# Reading the interface between a nanobody and PatD

The starting design was a 126-residue nanobody whose three CDR loops lay against a mostly helical face of the cyanobacterial heterocyst frequency control protein PatD.

PatD: MSIDAFRQSYAALHQQLEQFQAIAVQDDPQWMRTSFARIQQDFQQIVQQFDAIDLPHPIPACQTEISKQLRLLGMDVMYLQAARLSTTADNRRSQLLDRVEMLKGFCETVLSAISAEPT

Starting nanobody: QVQLVESGGGPVEAGGSLRLSCAASGRISGRLALAWFRQAPGKEREFLSVLPWNSDFTSIADSVKGRFTMSRDPAKITVYLQMNGLKPEDTAVYYCAASHRFDLVKMTNGGAYDDWGQGTQVTVSS

Backbone model:
């Protein structure tokens, strides 16, 4: 029951990262900020809601890394929106997109770790 | 496709240390992960460690945890395997491998990796 909700929350977070990625490719700054804020908020809720659950390795370490990388993603959004030159914006968008791919990979790792049920 | 070049192998006395390096070049994406494997004569290839190329997060096999540490150079696409307390049973060819879609739980299987280095020999003498 709690594990199913945890899994569904991470699947939703992964989908939100895919949506953010699409927004970032289309260069829509207001939607990027809104989408990022939701991702950050939803991740915080996952950590808070499931804090009492004994999560299997490597999930706690993945969550620590996701937290770090989300803070850096917020900086990426800010720097991209501050760019004045198209070449600077392109470079910052490329770095932002690489970080989104890494975050998706950590979400997939968490989902795989849940599926490898201990018996 | 990723080109991988290992270095740092060689002979070492038991109890000694070595640091292996793997330099990666070619197509680099946000989903690239780099791993170390080894293969002793007559044995199957053994997973040792993996990390995403742009993160310090690592996963290390229980058999070498506490003795081996994987790390990266944040300035370039280079990963290291620091090997301490080496034993004769650590004698093997050590391989670097790359995957373009990391899922760190599933990546203990060599089949998850598309690109491999040529390997570097580590020989631990008594």
């Amino acid at each position: 029951m709690s594990i199913d909700a945890f899994r569904q929350s991470y699947a939703a977070l992964h989908q939100q990262l895919e949506q953010f990625q699409a927004i970032a490719v289309q260069d829509d700054p207001q939607w990027m900020r809104t989408s990022f804020a939701r991702i950050q908020q939803d991740f915080q809720q996952i950590v808070q809601q499931f804090d009492a659950i004994d999560l299997p390795h490597p999930i706690p370490a993945c969550q620590t890394e996701i937290s770090k990388q989300l803070r850096l993603l917020g900086m990426d959004v800010m720097y991209l929106q501050a760019a004045r030159l198209s070449t600077t914006a392109d470079n910052r968008r490329s770095q932002l997109l690489d970080r989104v791919e890494m975050l998706k990979g950590f979400c997939e790792t968490v989902l795989s770790a849940i599926s490898a049920e201990p018996t | 496709q990723v080109q991988l070049v290992e270095s740092g192998g060689g002979p070492v006395e038991a109890g000694g240390s070595l640091r292996l390096s793997c330099a990666a070049s070619g197509r680099i994406s946000g989903r690239l992960a780099l791993a170390w494997f080894r293969q002793a004569p007559g044995k199957e290839r053994e997973f040792l460690s993996v990390l995403p190329w742009n993160s310090d997060f690592t996963s290390i096999a229980d058999s070498v945890k506490g003795r081996f540490t994987m790390s990266r150079d944040p300035a370039k696409i280079t990963v290291y395997l620091q090997m301490n307390g080496l034993k004769p049973e650590d004698t093997a060819v050590y391989y670097c491998a790359a995957s373009h879609r990391f899922d760190l739980v599933k990546m203990t299987n060599g089949g998850a990796y598309d690109d491999w280095g040529q390997g570097t020999q580590v020989t631990v003498s008594s």

CDR1 met the target's acidic Asp98, Glu101 and Glu108. CDR2 and CDR3 converged around the target's Met102 and Phe106, and CDR3 continued toward Pro58, Thr109 and Ser112. Numbering runs sequentially along each chain rather than following an antibody scheme.

All structures and binding effects here were computed, not measured. Every mutation was in the nanobody, and each mutant was built on and compared with the best design so far, called the parent sequence.

## The acidic patch and Met102

The first mutant had tyrosine in place of Arg31, aspartate in place of Asn54 and tyrosine in place of Phe102. Arg31 had formed salt bridges with the target's Glu101 and Glu108, Asn54 had rested on Met102, and Phe102 had covered Met102, Gly105 and Phe106. Judged against the parent sequence, the set conferred greatly diminished predicted binding. No reliable pose emerged. Removing a positive charge and adding a negative one probably suited this acidic surface poorly.

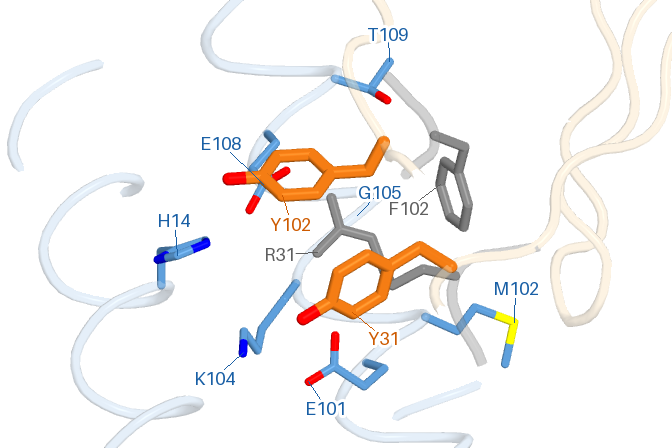
The nanobody's Tyr31 and Tyr102 laid onto the parent pose near target Glu101, Met102 and Glu108, with old side chains gray, new ones orange and target residues blue. Only one of the repeated predictions is pictured each time, with dashes for its possible hydrogen bonds; the text goes by what most predictions agree on, which may be fewer bonds.

Tyrosine in place of the salt-bridging Arg31 was next paired with leucine in place of Phe102, the ring over the target's Met102, Gly105 and Phe106. This binder was predicted to underperform the parent sequence. Tyr31 lay against the target's Asp98, Glu101 and Met102 without salt bridges, while Leu102 reached only Met102. Either lost charge pairing or reduced coverage could have been responsible.

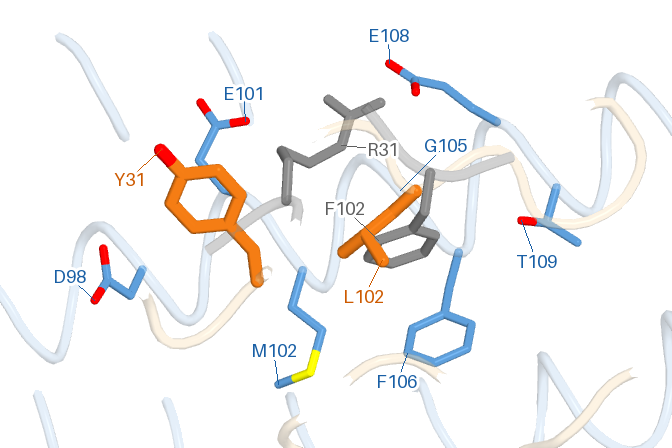
The nanobody's Tyr31 and Leu102 with target Asp98, Glu101, Met102 and Phe106.

Leucine in place of Arg31 came with lysine in place of Asn54, changing the partners of the target's glutamates and Met102. Compared with the parent sequence, this produced much looser modelled binding and no dependable pose. Leucine cannot pair with a carboxylate, and the lysine apparently could not compensate.

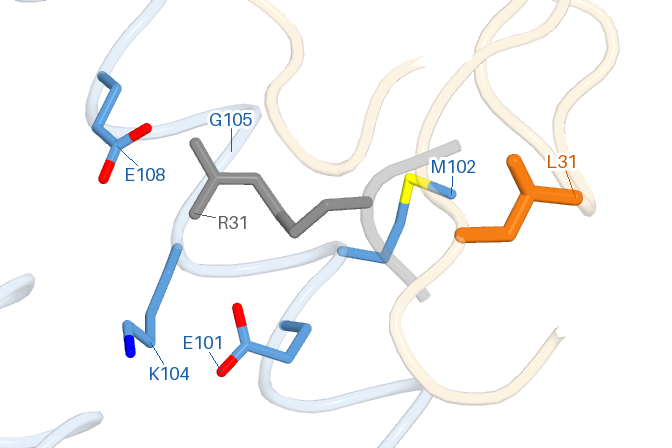
Leucine in place of the nanobody's Arg31, near target Glu101 and Glu108.

## CDR3 along the helix

Another mutant carried asparagine in place of Asp103, which had hydrogen-bonded to the target's Ser112, and proline in place of Gly110, which had no steady contact. The pair helped predicted binding and was carried forward. Asn103 kept the Ser112 bond and added one to the backbone of the target's Glu108. An amide can donate a hydrogen bond where a carboxylate cannot, and it avoids repelling nearby acids. Pro110 remained off the interface but may have stiffened the loop.

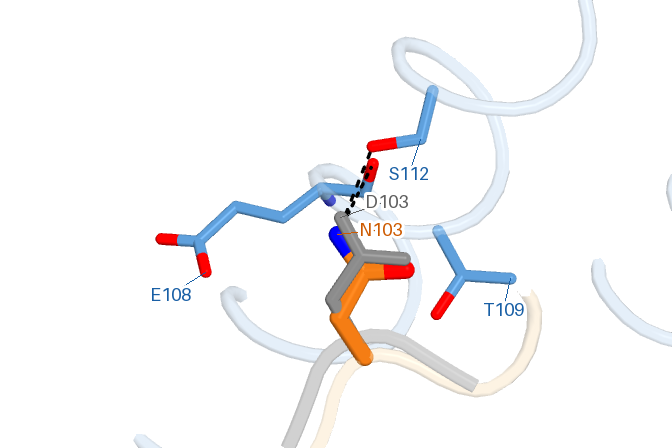
Asparagine in place of the nanobody's Asp103, with target Glu108, Thr109 and Ser112.

Next came isoleucine in place of Leu104, glycine in place of Val105 and proline in place of Thr108. Leu104 had touched the target's Phe106 and made a backbone hydrogen bond to Thr109. Val105 had met Pro58, Ser112 and Ala113, while Thr108 had no lasting contact. Against the parent sequence, the trio conferred improved predicted binding and became the new parent.

Ile104 kept the old contacts and also nestled against the target's Pro58 and Thr109. The new glycine only grazed the target, and Pro108 stayed clear. Elsewhere, the nanobody's Arg31 gained a bond to the target's Glu101 backbone, while Gly30 lost its backbone bond to Asp98. Better packing or a stiffer loop may have outweighed the missing valine.

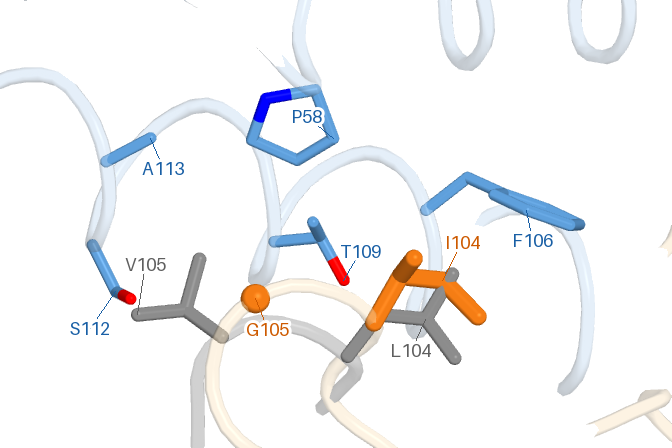
The nanobody's Ile104 and Gly105 with target Pro58, Phe106, Thr109 and Ala113.

## Around Phe106 and Asp98

Isoleucine in place of Phe57 and glycine in place of Phe102 changed both rings flanking the target's Phe106. Phe57 had also rested on Ala61 and Glu65. The binder was predicted to fall far short of the parent sequence and had no trustworthy pose, probably because so much hydrophobic surface was gone.

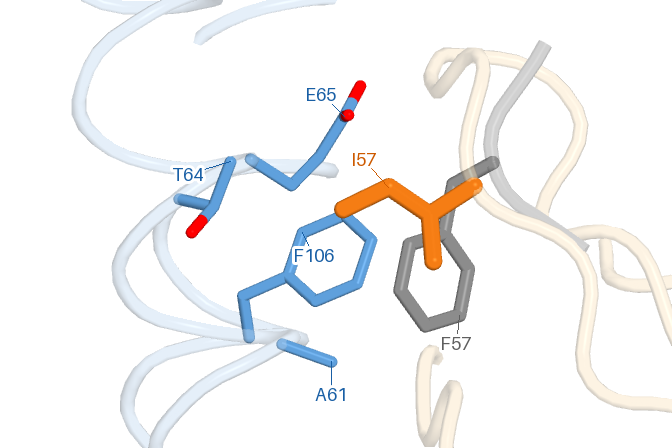
Isoleucine in place of the nanobody's Phe57, laid onto the parent pose near target Ala61, Glu65 and Phe106.

Arginine in place of Asn54 was combined with valine in place of the nanobody's Gly105. The asparagine had only brushed the target's Asp98, Arg99 and Met102, and the glycine Pro58 and Thr109. This produced tighter predicted binding than the parent sequence, and both mutations were kept.

Arg54 lay along the target's Met102 and formed a salt bridge with Asp98, while the restored Val105 again met Pro58, Ser112 and Ala113. The nanobody's Gly30 also regained its bond to Asp98. Arginine's long stem and charged tip plausibly suited a methionine beside an acid, although valine may have shared the credit.

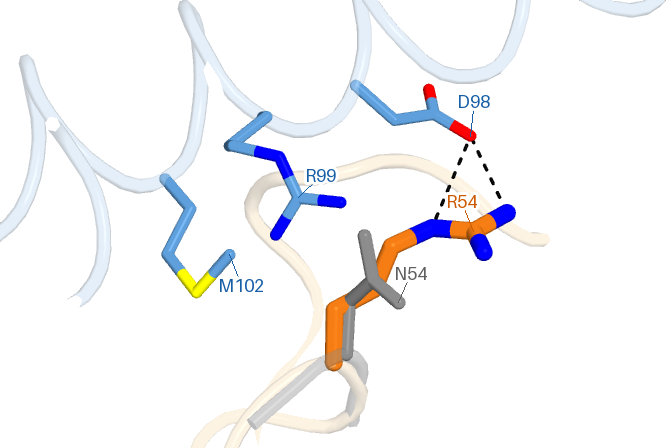
Arginine in place of the nanobody's Asn54, with target Asp98, Arg99 and Met102.

Alanine in place of Gly30 and glutamine in place of Ile104 altered residues whose backbones had bonded to the target's Asp98 and Thr109, respectively. The pair badly hurt predicted binding, leaving the pose uncertain. Alanine may have restricted a bend that glycine allowed, or glutamine may have been too polar for its surroundings.

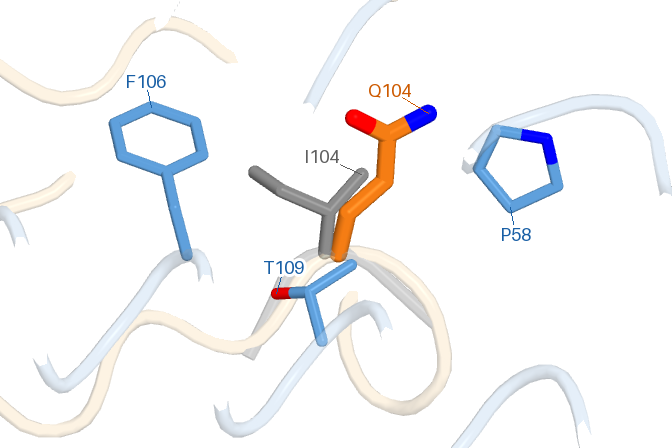
Glutamine in place of the nanobody's Ile104, near target Pro58, Phe106 and Thr109.

The next mutant had histidine in place of Ser29, which had skimmed the target's Asp98, and tryptophan in place of Phe57, which had sat on Ala61, Glu65 and Phe106. Relative to the parent sequence, it showed sharply diminished predicted binding. Both new residues kept the same partners. The nanobody's Arg31 came near the target's like-charged Lys104, but an earlier parent had tolerated that, so the contacts did not explain the drop.

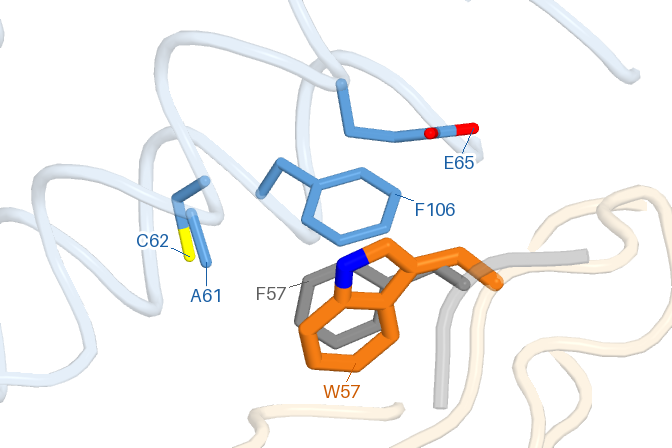
Tryptophan in place of the nanobody's Phe57, with target Ala61, Cys62, Glu65 and Phe106.

## The CDR2 and CDR3 contacts

Serine in place of Arg54 and proline in place of Ile104 changed the partners of the target's Asp98 and Thr109. This binder was predicted to underperform the parent sequence by a wide margin, and no convincing pose was found. Serine could not have kept the salt bridge, and proline, which lacks a backbone NH, may have disrupted the bond to Thr109.

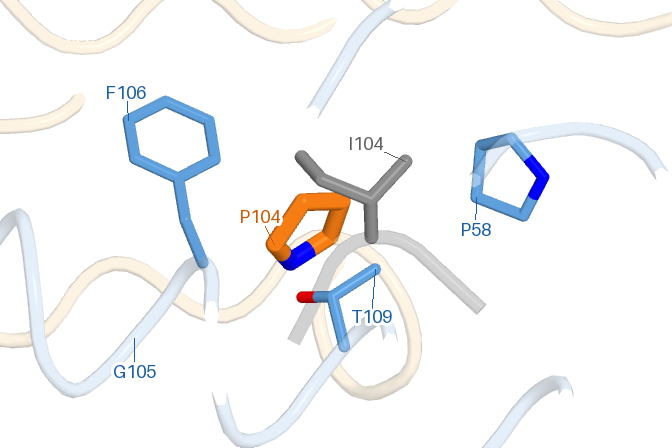
Proline in place of the nanobody's Ile104, near target Pro58, Phe106 and Thr109.

Valine in place of Phe102, isoleucine in place of Asn103 and glycine in place of Ile104 rewrote the stretch that had followed the target's helix from Met102 to Ser112. Modelled binding was far looser than for the parent sequence, with no settled pose. Losing both hydrophobic bulk and the amide's hydrogen bonds was the likely cause.

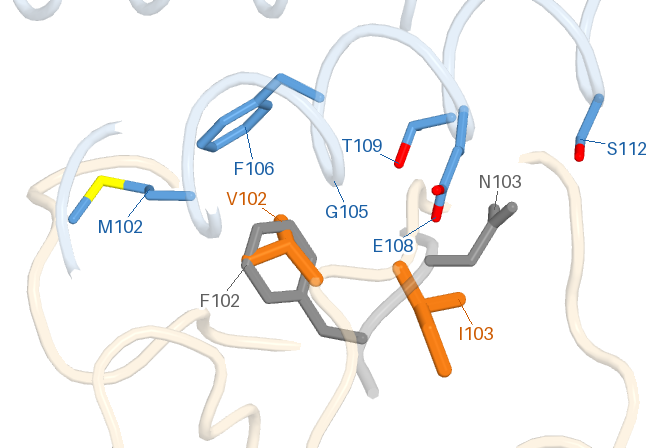
The nanobody's Val102 and Ile103 near target Met102, Phe106, Glu108 and Ser112.

Serine in place of Pro52, tyrosine in place of Phe57 and leucine in place of Ile104 were tried together. Pro52 and Phe57 had pressed on the target's Phe106, and Ile104 on Thr109. The combination hurt predicted binding. Leu104 still held the target's Thr109, but Ser52 left Phe106 and Tyr57 lost Glu65. The nanobody also lost the links from Gly30 and Arg54 to Asp98 and from Ser55 to Glu65. CDR2 seemed to have shifted, and its new contacts, such as Ser55 against the target's Met102 and Phe106, apparently did not compensate.

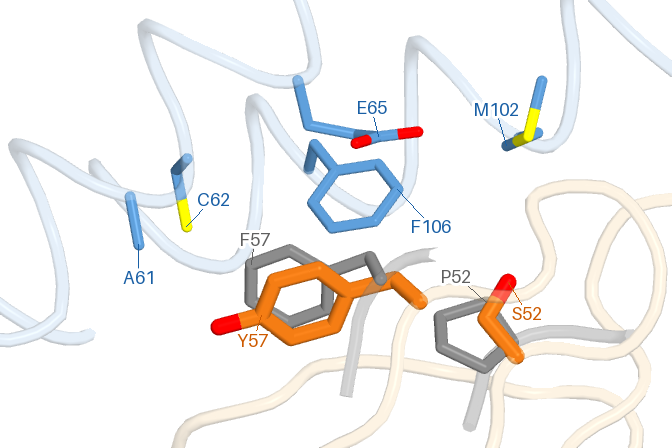
The nanobody's Ser52 and Tyr57 with target Ala61, Glu65, Met102 and Phe106.

Arginine in place of Ser55, which had hydrogen-bonded to the target's Glu65, came with valine in place of Asp56, which had just grazed Lys68. Judged against the parent sequence, these conferred much weaker predicted binding and no credible pose. Despite its complementary charge, arginine may have been too large for the serine's site.

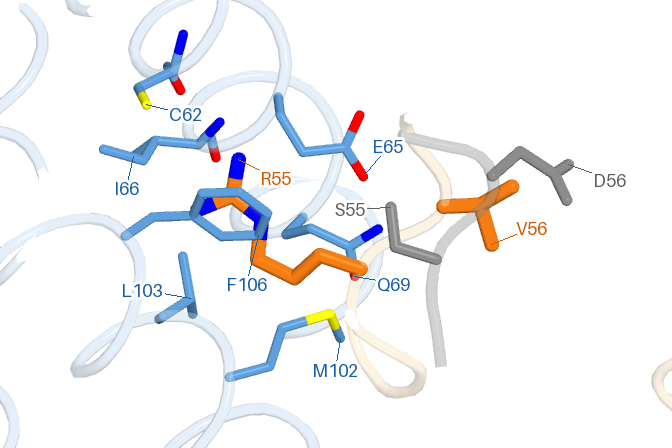
The nanobody's Arg55 and Val56 laid onto the parent pose near target Glu65, Gln69 and Phe106.

Histidine in place of Asn103 and tryptophan in place of Val105 enlarged residues that had met the target's Glu108 and Ser112, and its Pro58, Ser112 and Ala113, respectively. The binder was predicted to trail the parent sequence badly and could not be placed reliably. Crowding was a plausible reason.

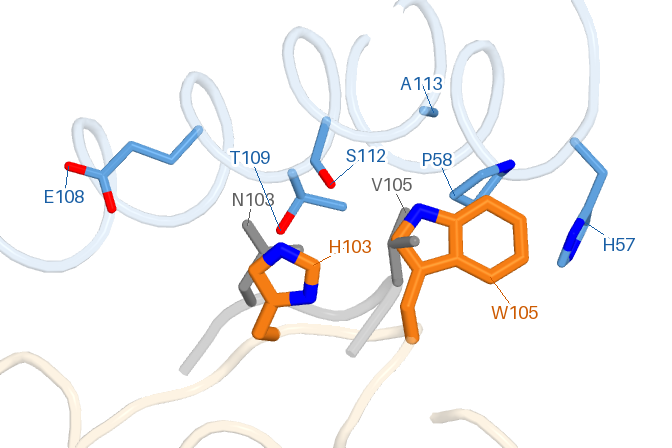
The nanobody's His103 and Trp105 near target Pro58, Glu108, Ser112 and Ala113.

Threonine in place of Phe57 and glutamine in place of Phe102 put polar groups where rings had flanked the target's Phe106. This produced far looser computed binding than the parent sequence, without a well-defined pose. Neither side chain was likely to cover that hydrophobic patch as well.

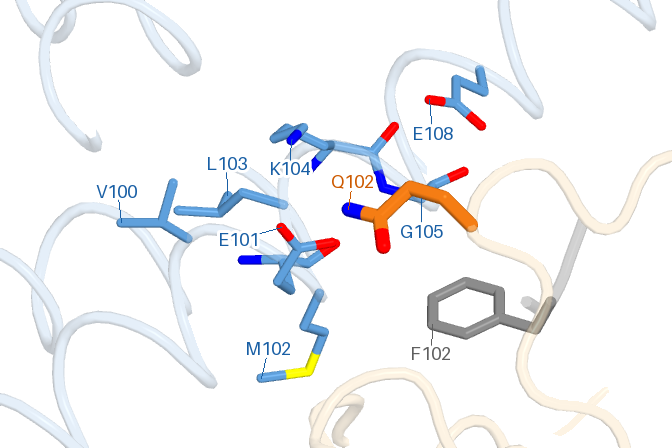
Glutamine in place of the nanobody's Phe102, laid onto the parent pose near target Met102 and Gly105.

## The whole interface

The best design differed from the start by Arg54, Asn103, Ile104, Pro108 and Pro110. It was predicted to bind far better, with a confidently modelled interface in which its Arg101 also paired with the target's Glu108.

Best sequence: QVQLVESGGGPVEAGGSLRLSCAASGRISGRLALAWFRQAPGKEREFLSVLPWRSDFTSIADSVKGRFTMSRDPAKITVYLQMNGLKPEDTAVYYCAASHRFNIVKMPNPGAYDDWGQGTQVTVSS

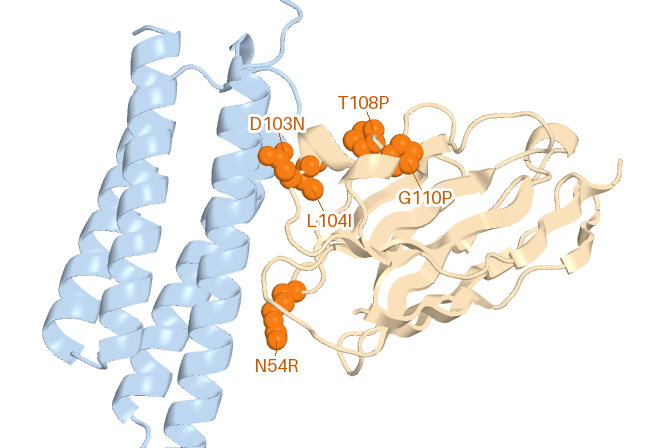
The final complex, with PatD pale blue, the nanobody pale orange and side chains that differ from the start as orange spheres.

Because mutations always came in groups, the preferences at individual positions are inferences. The predictions favored a hydrophobic center, with the nanobody's Pro52, Phe57 and Phe102 around the target's Phe106, and Ile104 and Val105 covering the region of Thr109, Pro58 and Ala113. They favored arginines at nanobody positions 31, 54 and 101 facing the target's Asp98, Glu101 and Glu108. Compact hydrogen-bonding residues completed the interface: Gly30 for the target's Asp98, Ser55 for Glu65, and Asn103 for Ser112 and the Glu108 backbone.

The predictions disfavored designs that removed positive charge opposite the acidic patch, replaced either phenylalanine even with another aromatic, put bulky residues at nanobody positions 55 or 105, or placed glutamine, proline or glycine at its position 104.